Side-chain replacements in a minibinder against a Shewanella ArsR/SmtB metalloregulator

An extended, mostly helical surface that mixes hydrophobic side chains with amides and charges poses an awkward chemical problem: a binder has to cover the nonpolar patches while compensating any polar group it takes out of water. Here that surface belongs to a Shewanella transcription factor of the ArsR/SmtB metalloregulator family, and the binder is a 64-residue miniprotein that lays its first helix along it.

Target sequence: MKPTTAQAQQQRLNNRVAVLKALAHPTRLWLVEQLEQQERCVCELTDGVDADISTVSKHLSLLRQAGIVTSRREGKQIYYRLETPCLLGMLTCIETALETKTPGCCGN

Starting binder: MTKEEQIRIGRLVYILEALADVLEYNRDNDDKGLSSGDIKKATRKALEKADKGYKAYVKAVLAS

A model of the two together, with the target as the first chain:
């Protein structure tokens, strides 16, 4: 009944693929970047994109399903925040490695 | 969003797509044992696909 090392690695890969797929959209990635420093309500996030609030809410729901963001209700407002704040650090590392063509951004 | 920001975000989107492709390849072949050569080949293929998509995206952004 215990998962093997291979089964545990498979589940971890499944989770990672789901996170990457949720981020691989221009609007969703932009939304994640807007949450880096502070939580924001859906209305604030919608003002920053060329889309209506229902479309932005669907994107945020996809991010929440992937475990990237969480939400809370405060009165009539719904606020979103990052659950995985180190995620943007990973993206920065990737960008740096591609720009410099260094063998590894995190190593020498 | 400025064109510069669209281009930056677009590059990340296509890289993330390539990384997902490689991780899916690993997941789908977990029971076979993958060599480092197999992984390098899949990575190269995913990055070539992503580069084509990104270049097309940038061309569209700049033409708008």
């Amino acid at each position: 009944m215990k998962p093997t090392t291979a089964q545990a690695q498979q589940q971890r890969l499944n989770n990672r693929v789901a996170v990457l797929k949720a981020l691989a959209h221009p609007t969703r990635l932009w939304l994640v970047e807007q949450l880096e420093q502070q939580e924001r309500c859906v209305c604030e996030l919608t003002d920053g994109v060329d889309a209506d609030i229902s479309t932005v809410s669907k994107h945020l729901s996809l991010l929440r399903q992937a475990g990237i963001v969480t939400s809370r209700r405060e009165g009539k407002q719904i606020y979103y925040r990052l659950e995985t704040p180190c995620l943007l650090g990973m993206l920065t590392c990737i960008e740096t490695a591609l720009e410099t063509k260094t063998p590894g951004c995190c190593g020498n | 969003m400025t064109k510069e920001e669209q281009i930056r975000i677009g590059r990340l989107v296509y890289i993330l797509e390539a990384l997902a492709d490689v991780l899916e390849y690993n997941r789908d072949n977990d029971d076979k044992g993958l060599s480092s050569g197999d992984i390098k080949k899949a990575t190269r293929k995913a990055l070539e696909k992503a580069d084509k998509g990104y270049k097309a995206y940038v061309k569209a952004v700049l033409a708008s």

All structures and binding effects described here are computed, with none measured by experiment. Each design is built on the best one so far, called the reference, and compared with it.

1. The first design pairs M1V with I9N. In the starting binder, Met1 rests on target Trp30, and Ile9, in the first helix, lies against target Pro26, Leu29 and Trp30. Incorporating both replacements is predicted to reduce affinity, so the start remains the reference. The variant cannot be placed reliably on the target, leaving no new contacts to inspect. An amide facing three nonpolar side chains is a plausible liability, but its effect cannot be separated from that of the valine.

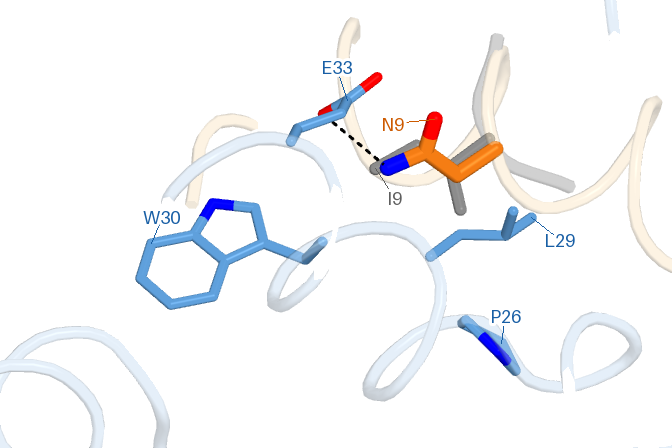
The I9N replacement beside target Pro26, Leu29, Trp30 and Glu33, with the old side chain gray, the new one orange and target residues blue. Dashes in these pictures mark polar contacts in a single prediction; a bond that most other predictions lack is treated as absent in the text.

2. L23W replaces a binder leucine farther along the helix that touches target Arg16 and Leu20. The variant is expected to associate less readily than the reference and is set aside. Again there is no trustworthy bound arrangement. The indole may be too bulky for the space leucine occupies, though that is an inference from size alone.

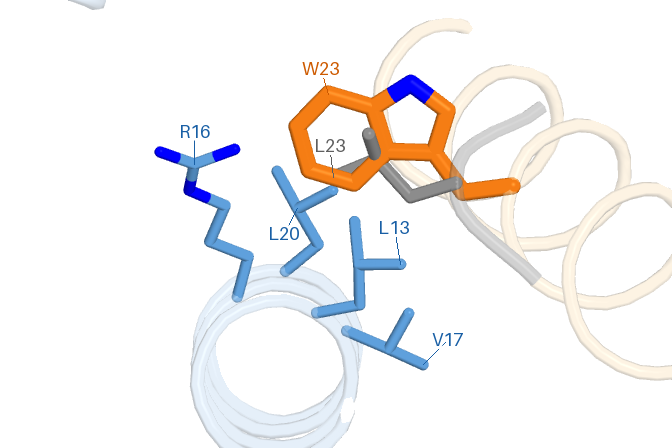
The L23W replacement with target Leu13, Arg16, Val17 and Leu20.

3. I9L exchanges the binder isoleucine on target Pro26, Leu29 and Trp30 for its isomer. Modelled binding moves sharply upward, and this design becomes the reference. Leucine touches the same three residues. Elsewhere, binder Met1 gains a backbone-to-backbone hydrogen bond with target Gly48, while binder Ile15 loses contact with target Leu98. Moving the branch one carbon away from the backbone probably lets the side chain settle better into this patch, and leucine is also the better helix former.

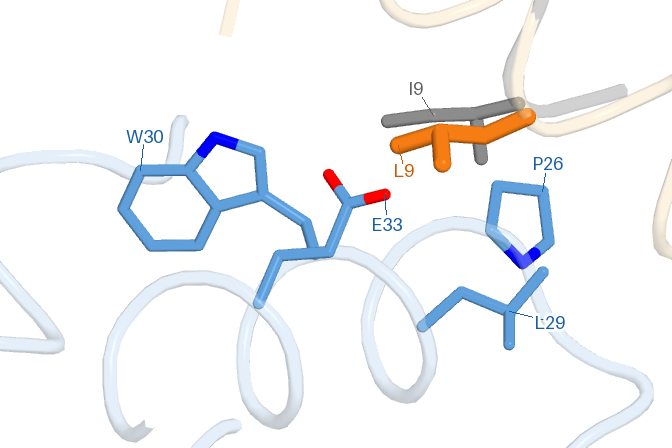
The I9L replacement with target Pro26, Leu29, Trp30 and Glu33.

4. R11Y puts an aromatic ring in place of binder Arg11, which leans from the first helix onto target Leu98. Introducing it is predicted to lower binding, so arginine stays. Tyrosine also reaches Leu98, and the contacts alone do not explain the loss. A flexible chain may simply adapt to this spot more easily than a rigid ring.

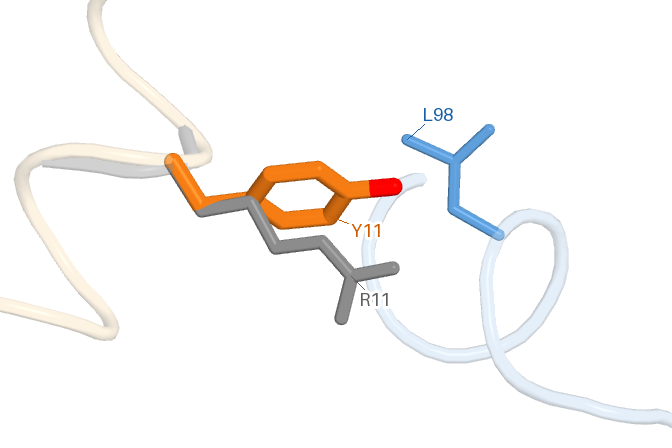
The R11Y replacement beside target Leu98.

5. D30I changes binder Asp30, which sits in the loop after the first helix and has no consistent partner on the target. The replacement boosts computed affinity and is carried forward. Ile30 lies against target Gln9 and Gln10, and binder Arg8 picks up packing against target Glu95. Glutamine has methylene groups beneath its polar tip, and these probably offer a useful surface to a nonpolar side chain.

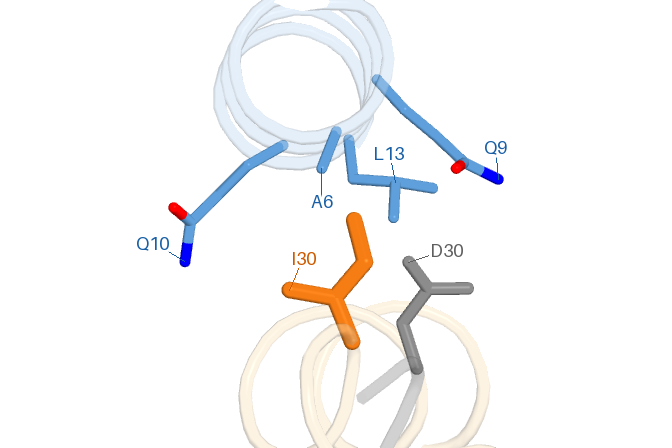
The D30I replacement with target Ala6, Gln9, Gln10 and Leu13.

6. V13A removes two methyl groups from binder Val13, which faces target Ala24, His25 and Pro26, where a short loop leads into a helix. This design is expected to associate more readily and becomes the reference. Alanine keeps all three contacts. The binder helix likely passes close enough here that a single methyl fills the space, and alanine's preference for helices may help as well.

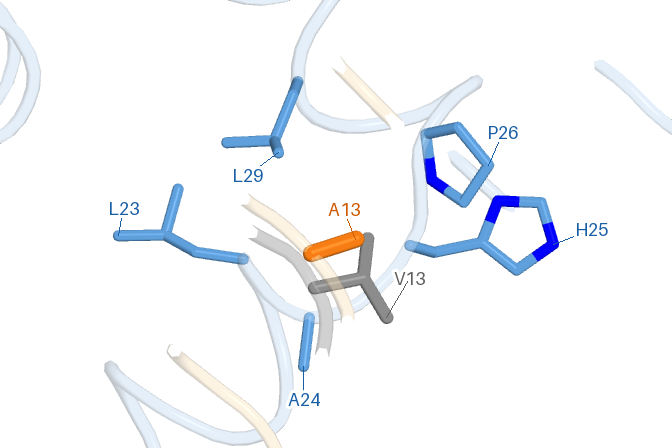
The V13A replacement with target Leu23, Ala24, His25, Pro26 and Leu29.

7. M1Q alters the binder's first residue, which touches target Trp30 and shares a backbone hydrogen bond with target Gly48. Predicted binding moves neither up nor down appreciably, and the reference keeps methionine. Glutamine still rests on Trp30, but the hydrogen bond is gone and binder Glu5 comes near the like charge of target Glu33. These details at the terminus appear to carry little weight.

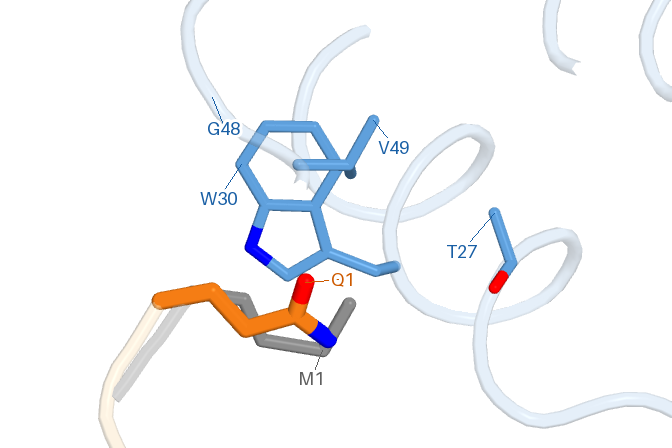
The M1Q replacement with target Thr27, Trp30, Gly48 and Val49.

8. L9I restores isoleucine where binder Leu9 meets target Pro26, Leu29 and Trp30, now with Ala13 and Ile30 in the binder. Introducing it lowers modelled binding, so leucine is retained. Isoleucine touches the same three residues and also target Glu33, so an additional neighbour need not mean a better fit. Leucine is now preferred in two backgrounds, which points to side-chain shape, since the isomers are similarly hydrophobic.

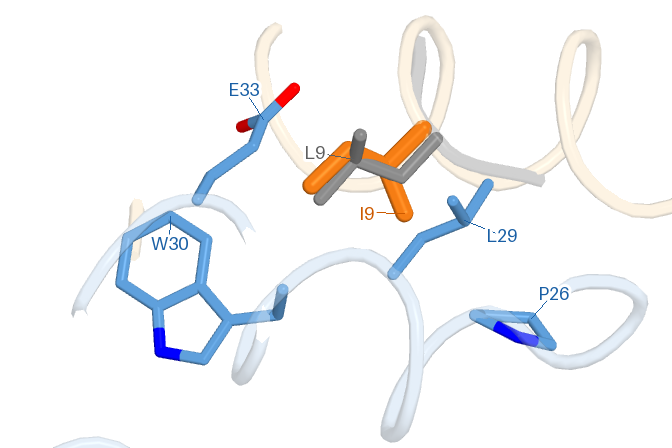
The L9I replacement with target Pro26, Leu29, Trp30 and Glu33.

9. R27H acts near the end of the first helix, where binder Arg27 lies across target Gln10, Leu13 and Asn14 and hydrogen-bonds to Asn14. Incorporating histidine is predicted to reduce affinity, and the reference stands. The ring touches Gln10 and Leu13 and forms a hydrogen bond to Gln10, but no longer engages Asn14. The new bond apparently does not make up for that loss.

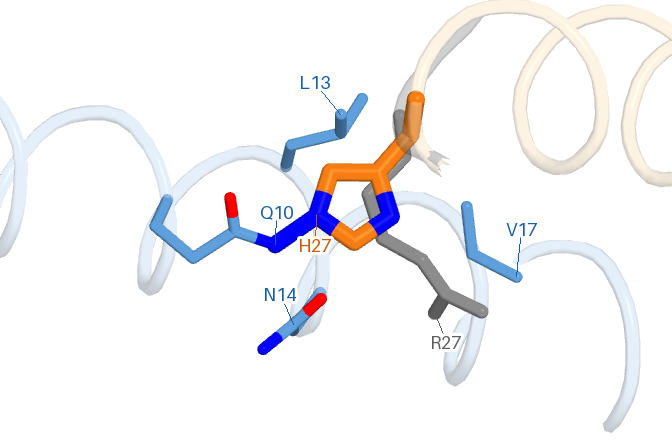
The R27H replacement with target Gln10, Leu13, Asn14 and Val17.

10. N26I and R27S come together. Binder Asn26 makes no lasting contact, while Arg27 spans target Gln10, Leu13 and Asn14. The double variant is expected to associate more readily, and both replacements enter the reference. Ile26 now rests on target Leu13. Ser27 also touches Leu13, hydrogen-bonds to Asn14, and bonds with Gln10 through both its own backbone and that of the glutamine. A small polar residue beside a hydrophobic one may allow a snug approach, but neither replacement can be credited alone.

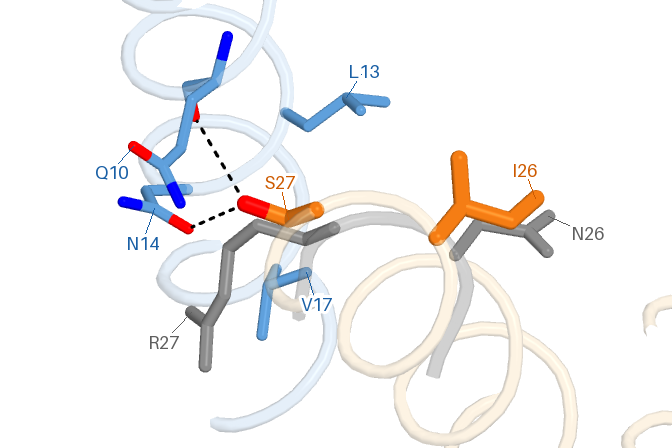
The N26I and R27S replacements with target Gln10, Leu13, Asn14 and Val17.

11. S27T adds a methyl group to binder Ser27, which touches target Leu13 and hydrogen-bonds with Gln10 and Asn14. Computed binding moves downward, so serine stays. Threonine keeps the Leu13 contact and the bond from its own backbone to Gln10, but loses those to Asn14 and the Gln10 backbone. Binder Ile26 leaves target Leu13 and binder Ile30 leaves target Gln9, although binder Arg8 and Leu23 gain packing elsewhere. The methyl probably crowds the junction and misdirects the hydroxyl.

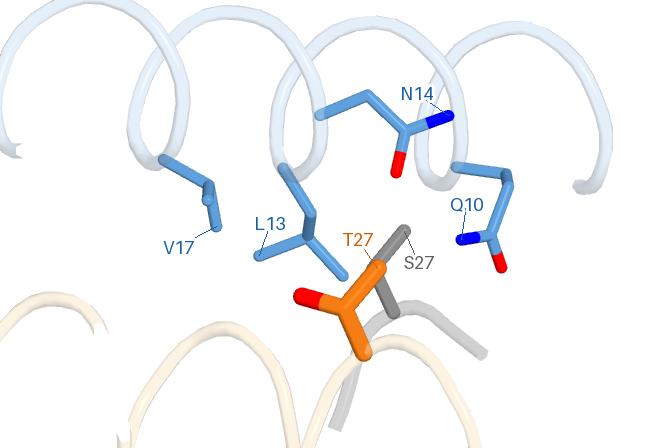
The S27T replacement with target Gln10, Leu13, Asn14 and Val17.

12. I30V shortens the binder loop residue that lies on target Gln9 and Gln10. Introducing valine leaves predicted binding essentially intact, and the reference keeps isoleucine. Val30 touches both glutamines and also target Ala6. Either branched hydrophobic side chain seems able to cover this patch.

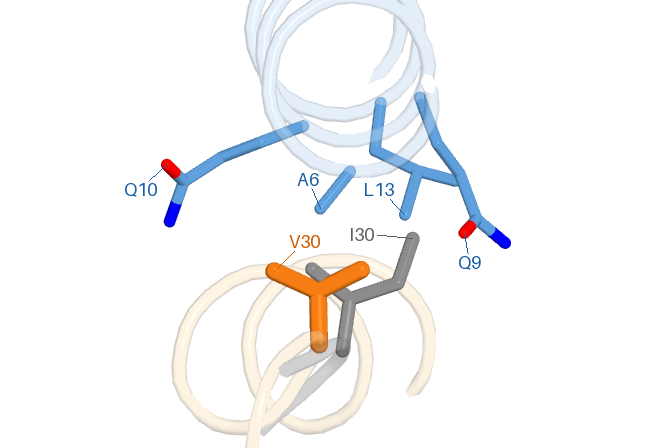
The I30V replacement with target Ala6, Gln9, Gln10 and Leu13.

13. E24Q neutralizes binder Glu24, a helix residue that rests on target Val17 and forms a salt bridge with target Lys21. The replacement makes little difference to modelled affinity, and glutamate stays. Glutamine holds the Val17 contact without the salt bridge. The ion pair may contribute little overall, as is common when water competes for both charges.

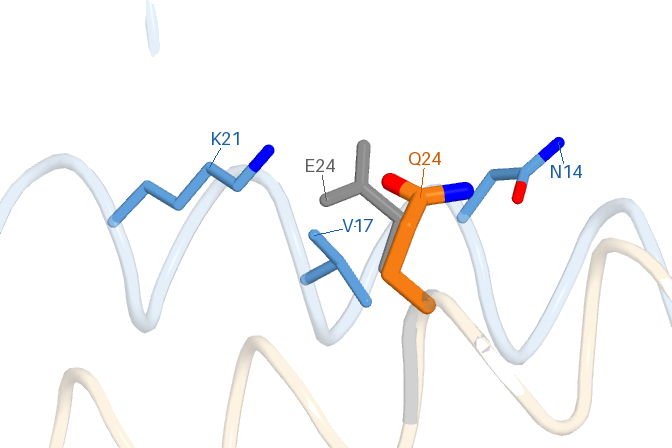
The E24Q replacement with target Asn14, Val17 and Lys21.

14. S27N puts an amide in place of the hydroxyl of binder Ser27, the residue engaging target Gln10, Leu13 and Asn14. This variant is expected to associate less readily and is not kept. Asparagine touches Leu13 and still bonds to Asn14, but the bonds with Gln10 disappear, and binder Ile26 and Ile30 lose target Leu13 and Gln9, respectively. The longer side chain likely holds this end of the helix away from the target.

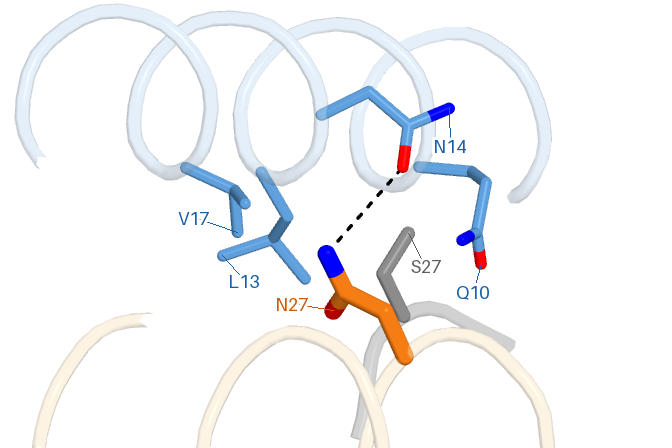
The S27N replacement with target Gln10, Leu13, Asn14 and Val17.

15. E24L is combined with S27N. In the reference, binder Glu24 meets target Val17 and Lys21, and Ser27 meets target Gln10, Leu13 and Asn14. Predicted binding moves steeply downward, and neither replacement is kept. Leu24 only grazes Val17 and Lys21, while Asn27 touches Leu13 and bonds to Gln10 but not Asn14. Binder Ile26 and Ile30 lose the same contacts as before, though binder Leu12 gains target Leu29 and Leu91. Since S27N alone costs less, leucine probably adds to the penalty in this background, perhaps because it fits against Val17 less well than glutamate or glutamine.

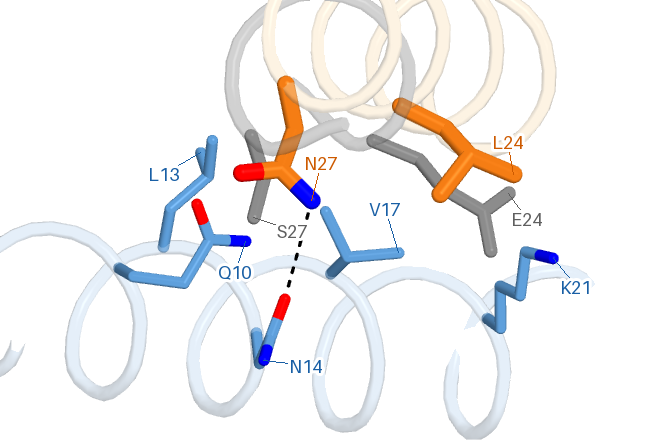
The E24L and S27N replacements with target Gln10, Leu13, Asn14, Val17 and Lys21.

16. S27L places a hydrocarbon side chain where binder Ser27 touches target Leu13 and hydrogen-bonds with Gln10 and Asn14. Introducing it greatly lowers computed binding, so the reference is unchanged. Leucine contacts all three residues but makes no hydrogen bonds with them. Binder Glu24, Ile26 and Ile30 lose their contacts with target Val17, Leu13 and Gln9, respectively. The likely cost is twofold: the target's amides lose a partner, and the added bulk disturbs the neighbouring packing.

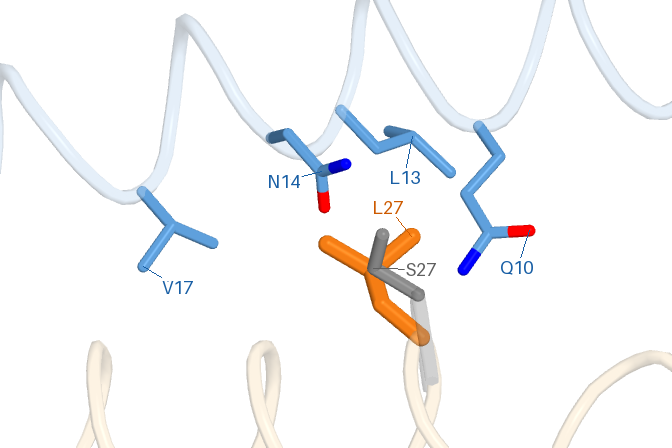
The S27L replacement with target Gln10, Leu13, Asn14 and Val17.

The best overall is design 10, which carries I9L, V13A, N26I, R27S and D30I. It is predicted to bind far better than the start, and its interface is modelled with confidence.

Final binder: MTKEEQIRLGRLAYILEALADVLEYISDNIDKGLSSGDIKKATRKALEKADKGYKAYVKAVLAS

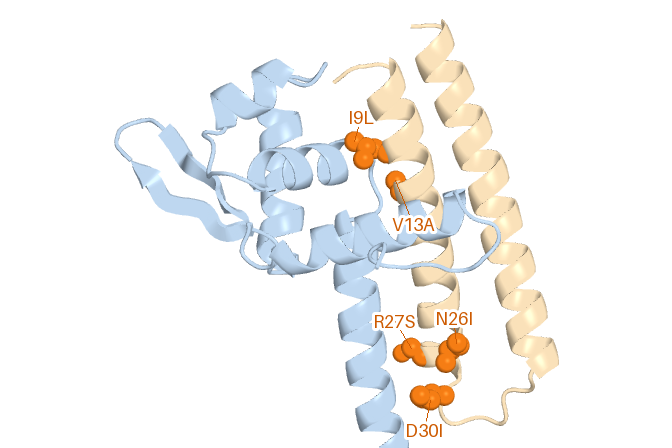
The whole final complex, with the target pale blue, the binder pale orange and side chains that differ from the start as orange spheres.

For this target, the predictions favor a long helix with a closely fitted nonpolar face. Binder position 9 does best with leucine against target Pro26, Leu29 and Trp30, and position 13 with alanine against target Ala24, His25 and Pro26. Binder Leu12, Ile15, Leu16, Leu19 and Ala20 continue that face, joined by Tyr57 from the second helix, while binder Arg8 pairs with target Glu33 and Glu95. None of these is varied, so their roles rest on modelled contacts alone.

At the far end of the helix, the predictions favor serine at binder position 27, hydrogen-bonded to target Gln10 and Asn14, with isoleucine at 26 and isoleucine or valine at 30. Binder position 24 accepts glutamate or glutamine, and position 1 methionine or glutamine. They argue against β-branched residues at 9 and 13, tyrosine at 11, tryptophan at 23 and probably leucine at 24. At 27, histidine fares worse than arginine, and threonine, asparagine and especially leucine fare worse than serine, which suggests that small size and hydrogen bonding both matter there.